# Fitting an antibody Fv to a rhodanese domain-containing protein

How can a binder cover exposed hydrocarbon without stranding the charges beside it? Burying a leucine is usually rewarding, but taking water from a carboxylate is costly unless a polar partner replaces it. This site on a rhodanese domain-containing protein from Pseudomonadota mixes both kinds of group. All structures and binding effects here come from computer modelling, and none has been measured.

The target sequence: MRTLILCVVLWLSSSLVASEKPYAPESLPGATILTAEEVISLILANPDLIVIDSRKKTEYIKGHIEGAINILNTELLLEDLDLLVPDRTTALLFYCNGLRCLRSSDSITRVVGWGYTNIYWFRGGWKEWTEKRLPVVTE

The starting Fv: VH: QVQLVQSGAEVKKPGASVKVSCKAFGYTFTDHNIHWVRQAPGQGLEWVGWIDADDGETNYAQKFQGRVTMTRDTSISTAYMELSRLRSDDTAVYYCARDSKALGSLAIWGQGTMVTVSS VL: DIQMTQSPSSVSASVGDRVTIACRASESIGTDLNWYQQRPGKAPQLLIYAAKNLLSGVPSRFSGSGSGTDFTLTINSLQPEDFATYYCQQSDSDPWTFGGGTKLEIK

HC and LC mark the binder's heavy and light chains, each numbered sequentially rather than by an antibody scheme. The target presents acidic E75, E79 and D80 on helices, among L77, L83 and L84. Its loops supply I69, I71 and E139, while its helical K57 adds a positive charge. Each step is made on the running best and compared with it.

## The heavy-chain loops at the acidic patch

What does HC H32->K + HC N33->G do in CDR-H1?

The pair is computed to be unfavorable, so the starting design stays. HC H32 hydrogen-bonds to target E79, while HC N33 has no steady partner. Lysine might seem a natural match for glutamate, but the variant cannot be placed reliably on the target. The lost ring or a glycine-loosened loop could be responsible.

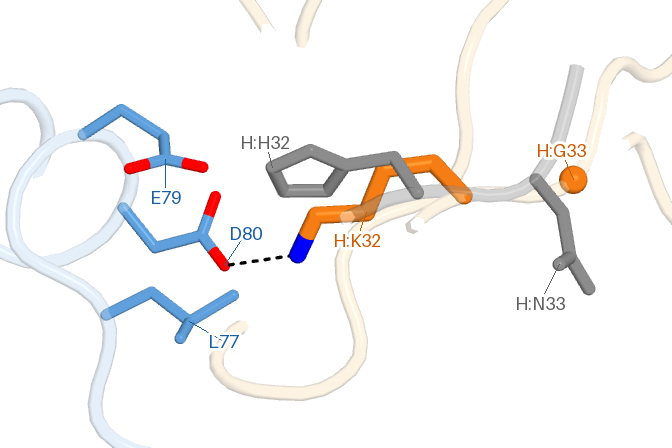
HC H32->K + HC N33->G near target L77, E79 and D80, with old side chains in gray, new ones in orange and target residues in blue. Each close-up shows one of several predicted models, with close polar atoms joined by dashes; the text goes by what most predictions agree on, which may be fewer bonds.

How does the design fare with HC T28->S + HC S100->T, in CDR-H1 and CDR-H3?

It is predicted to bind better and becomes the running best. HC position 28 only grazes target E79 either way. HC position 100 trades a hydrogen bond to target D80 for packing against D80 and L84. Nearby, HC K101 gains packing on target L77 and a backbone hydrogen bond to D80, and HC L103 shifts from target L84 to I71. Threonine's extra methyl group may reseat the loop, though neither change is tested alone.

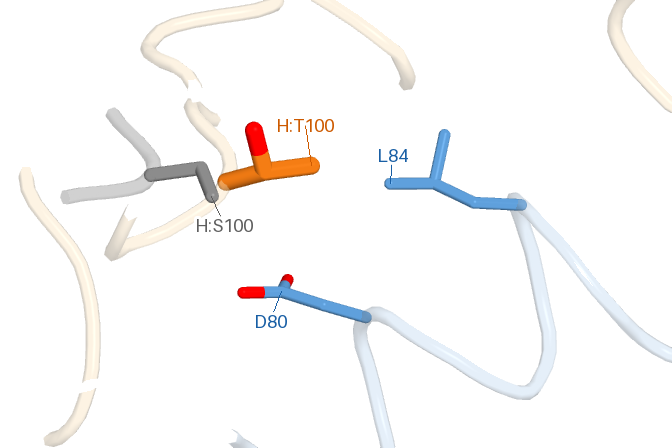
HC S100->T beside target D80 and L84.

What follows from HC H32->Y + HC T100->S in the same two loops?

The predicted effect is strongly negative, and both changes are dropped. Tyrosine replaces the histidine bonded to target E79, while serine removes the methyl group from a residue resting on target D80 and L84. No dependable bound structure emerges, so this step cannot apportion the loss.

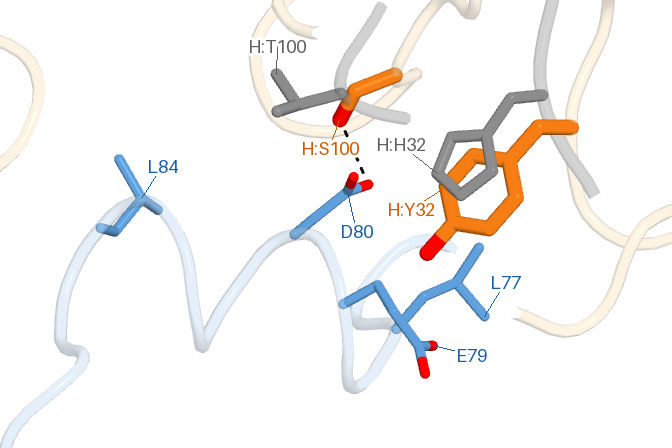
HC H32->Y + HC T100->S with target L77, E79, D80 and L84.

What is the effect of HC R98->F + LC A50->G, in CDR-H3 and CDR-L2?

This variant is predicted to bind far worse and is set aside. In the running best, HC R98 forms a salt bridge with target D80, and LC A50 lies against target I69. The new contacts are uncertain, but phenylalanine cannot pair with a charge and glycine has no side chain to pack, so either could contribute.

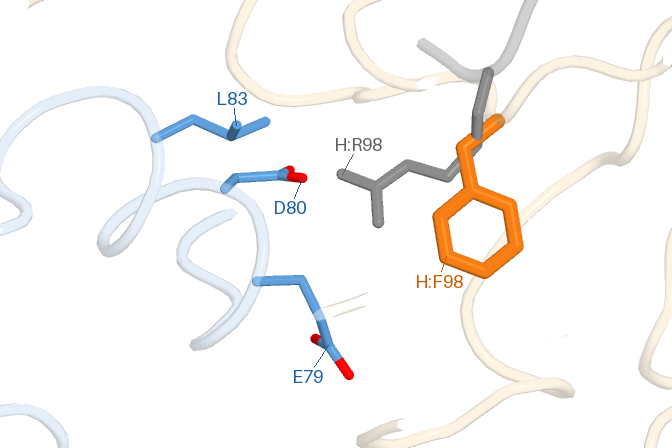
HC R98->F near target E79, D80 and L83.

## The light-chain surface and CDR-H3

Does LC D32->K + LC Y49->V, in CDR-L1 and the framework, help or hurt?

The predicted effect is positive, and both changes carry forward. LC D32's salt bridge with target K57 gives way to a glancing lysine contact. LC Y49 packs against target L84 and hydrogen-bonds to its backbone, whereas valine has no lasting contact.

Elsewhere, HC H32 gains packing on target L77, LC T31 on target E139 and LC N53 on target I69. Meanwhile HC T100 leaves target L84, HC I108 leaves target L83, and LC T31 loses its hydrogen bond to target Y60. The Fv may settle differently, but these exchanges do not clearly explain the gain.

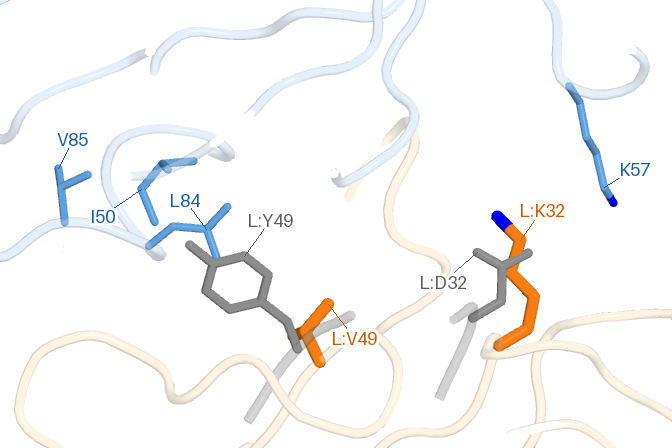
LC D32->K + LC Y49->V with target I50, K57, L84 and V85.

What happens with HC K101->N + LC T31->Y, in CDR-H3 and CDR-L1?

The combination is computed to be highly unfavorable and is discarded. HC K101 lies along target E75 and L77, its backbone bonded to D80, and LC T31 packs against and hydrogen-bonds to target E139. With no trustworthy placement for the variant, one can only infer that asparagine may be too short or tyrosine too bulky.

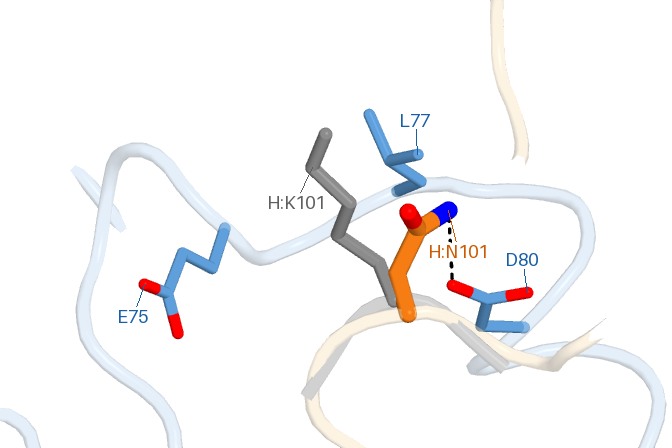
HC K101->N near target E75, L77 and D80.

How does CDR-H3 respond to HC R98->M + HC K101->R?

Predicted binding is far worse, and the running best stands. Methionine cannot keep the salt bridge to target D80. Arginine preserves the charge at HC 101 but brings a broader tip to target E75 and L77. The bound arrangement is unresolved, and the missing salt bridge is a plausible but unproven cause.

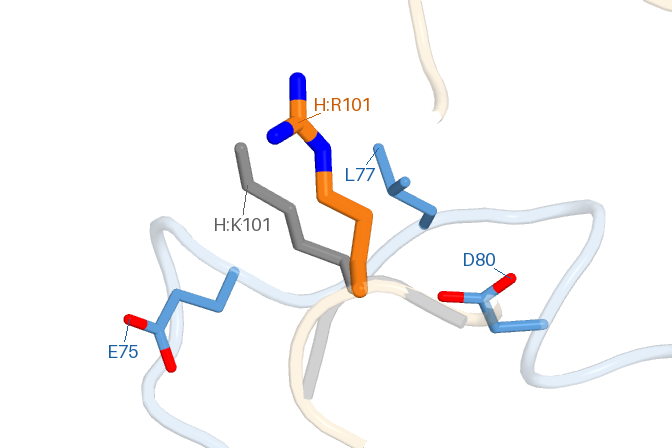
HC K101->R beside target E75, L77 and D80.

What does HC T100->F do by itself in CDR-H3?

It is computed to be favorable and joins the running best. Like threonine, phenylalanine packs against target D80. Around it, HC A102 gains target E75, HC L103 moves from target I71 to I69, and LC S56 exchanges a hydrogen bond to the backbone of target V85 for packing on P86. The larger ring probably fills this space better and adjusts how its neighbors sit; a hydroxyl appears unnecessary here.

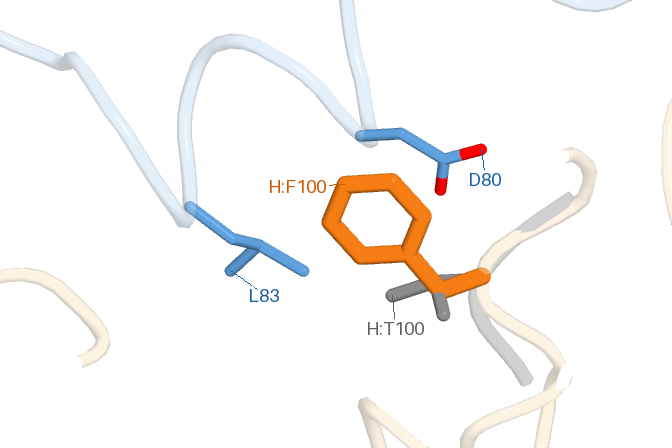
HC T100->F with target D80 and L83.

Where does HC L103->S + LC S56->I, in CDR-H3 and CDR-L2, leave the design?

It is predicted to bind much worse, so neither change is kept. HC L103 covers target I69, while LC S56 sits against target P86 and shares a backbone-to-backbone hydrogen bond with L83. The variant finds no convincing fit. Serine may supply too little nonpolar surface, or branched isoleucine may crowd that close backbone approach.

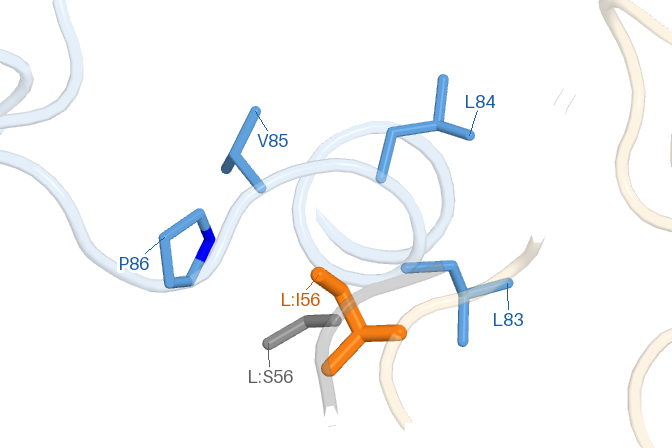
LC S56->I alongside target L83, L84, V85 and P86.

## CDR-H1 and the isoleucine patch

What does HC H32->K do on its own?

The predicted effect is strongly negative, and histidine stays. Both side chains pack against target L77, and lysine even adds a salt bridge to target D80, but HC K101 loses its own contact with that leucine. Since HC R98 already pairs with target D80, another cation may add little while disturbing the packing.

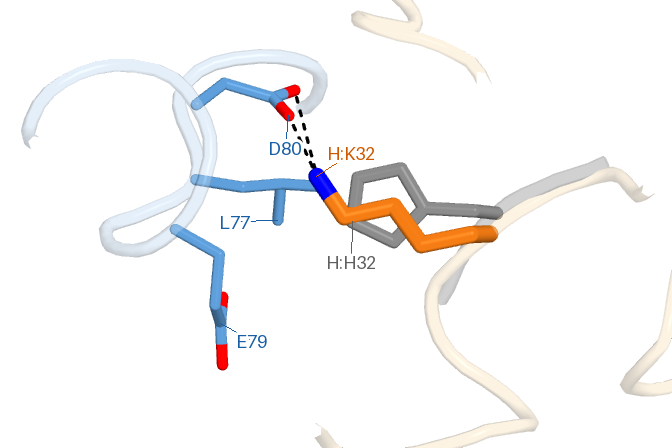
HC H32->K near target L77, E79 and D80.

And what of HC L103->G in CDR-H3?

This change is computed to be very unfavorable and is not retained. It removes the side chain touching target I69, and no reliable complex results. Together with the earlier serine variant, this suggests a need for hydrophobic bulk, although glycine may also make the loop too flexible.

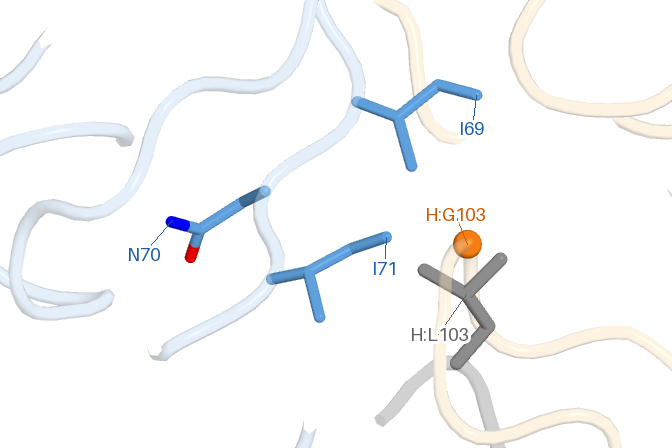
HC L103->G beside target I69, N70 and I71.

How does HC H32->Y fare alone?

Predicted binding is about the same, so the running best keeps histidine. Tyrosine retains target L77, adds packing on E79 and D80, and hydrogen-bonds to both the side chain and backbone of D80. LC L55, however, loses target L83. A ring seems to suit this position better than lysine does, yet extra contacts bring no net gain. The earlier loss with tyrosine may thus reflect its serine partner or that design's different surroundings.

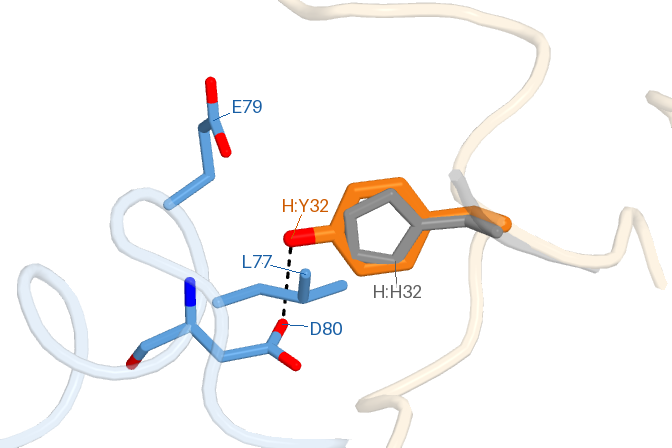
HC H32->Y with target L77, E79 and D80.

What comes of LC G30->E + LC A50->Y, in CDR-L1 and CDR-L2?

The design is predicted to bind far worse, and the pair is rejected. LC G30 and LC A50 only brush target E139 and I69, respectively. Glutamate now packs against target I61 and E139, and tyrosine against target I69. The cost may lie in setting acid beside acid and bringing LC K32 close to the likewise positive target K57. HC H32 also loses target L77, and LC L55 loses target L83.

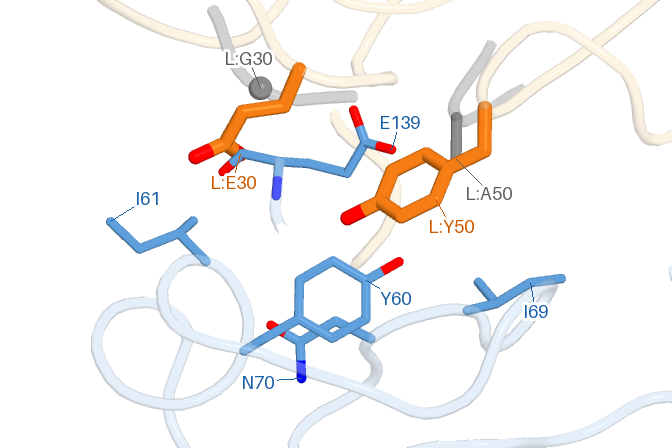
LC G30->E + LC A50->Y among target Y60, I61, I69, N70 and E139.

What difference does HC A102->N make in CDR-H3?

Its predicted effect is sharply negative, so alanine remains. Alanine nestles against target I71 and E75, whereas asparagine hardly reaches E75 and leaves I71. LC L55's contact with target L83 and LC D92's salt bridge with target K57 also vanish. A larger, polar group probably fits poorly where a methyl sits snugly.

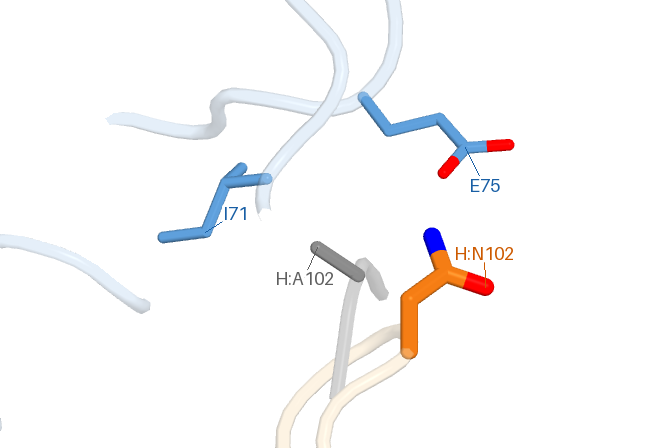
HC A102->N near target I71 and E75.

How does the same loop take HC R98->Y + HC A102->H?

The pair is computed to be strongly unfavorable and goes no further. Tyrosine removes the charge facing target D80, and histidine puts a ring in alanine's place by target I71 and E75. No clear binding geometry is found, but both lost pairing and crowding would fit earlier steps.

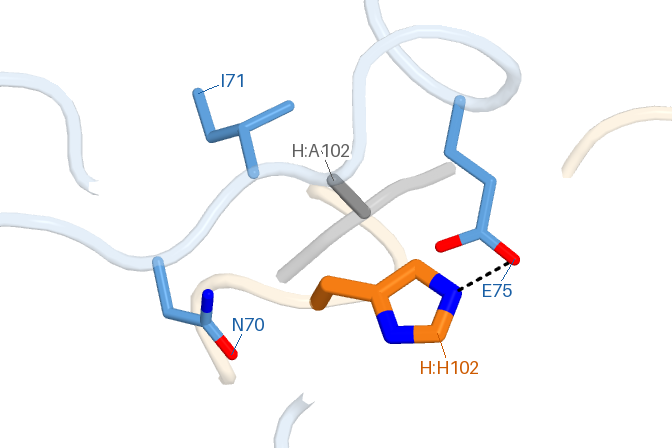
HC A102->H with target N70, I71 and E75.

## CDR-L3 and target K57

What results from LC D92->K + LC W96->Y in CDR-L3?

The variant is predicted to bind better and becomes the running best. LC D92's salt bridge with target K57 is replaced by a faint lysine contact, and neither aromatic residue at LC 96 steadily touches the target. LC T31 gains a backbone hydrogen bond to target E139. The contacts explain little, although a more positive Fv may suit this largely acidic site.

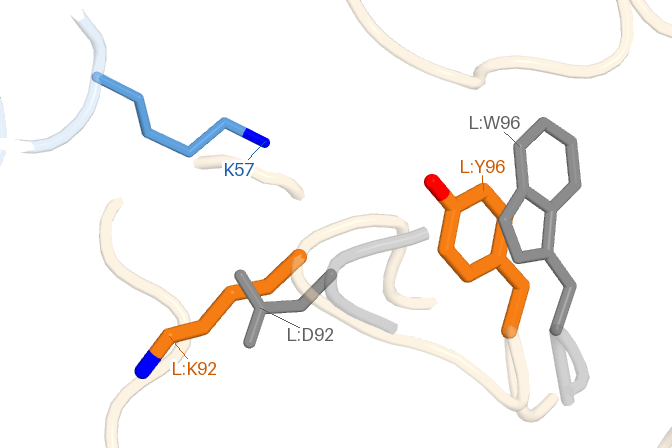
LC D92->K + LC W96->Y with target K57.

## The whole interface

The overall best carries HC T28->S + HC S100->F + LC D32->K + LC Y49->V + LC D92->K + LC W96->Y. It is predicted to bind far better than the start, with a confidently modelled interface.

Its sequence: VH: QVQLVQSGAEVKKPGASVKVSCKAFGYSFTDHNIHWVRQAPGQGLEWVGWIDADDGETNYAQKFQGRVTMTRDTSISTAYMELSRLRSDDTAVYYCARDFKALGSLAIWGQGTMVTVSS VL: DIQMTQSPSSVSASVGDRVTIACRASESIGTKLNWYQQRPGKAPQLLIVAAKNLLSGVPSRFSGSGSGTDFTLTINSLQPEDFATYYCQQSKSDPYTFGGGTKLEIK

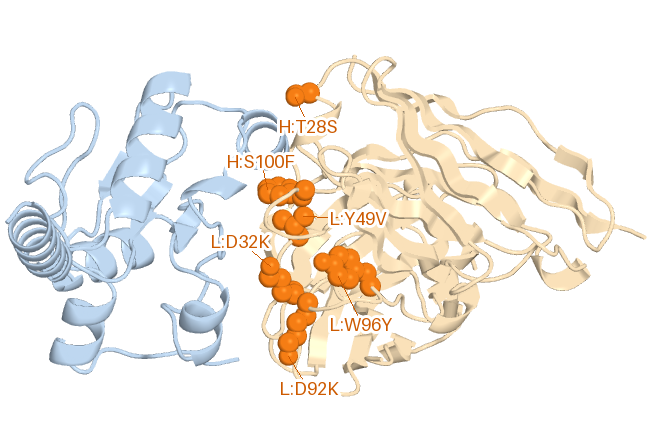
The final complex, with the target in pale blue, the binder in pale orange and side chains that differ from the start as orange spheres.

The predictions favor an interface built around CDR-H3: phenylalanine at HC 100 against target D80, a small alanine at HC 102 against target I71, and a hydrophobic leucine at HC 103 on target I69. They also favor keeping HC R98 paired with target D80 and HC K101 along target E75 and L77, though both are replaced only alongside other changes. At HC 32, beside target L77, they prefer histidine or tyrosine to lysine.

On the light chain, the favored design keeps small polar residues at LC T31, by target E139, and LC S56, by target L83 and P86. Salt bridges to target K57 appear dispensable, since both favorable light-chain pairs turn an aspartate into lysine. The predictions argue against removing the charge at HC 98, enlarging HC 102, shrinking HC 103, or combining an acid near target E139 with added bulk at LC 50.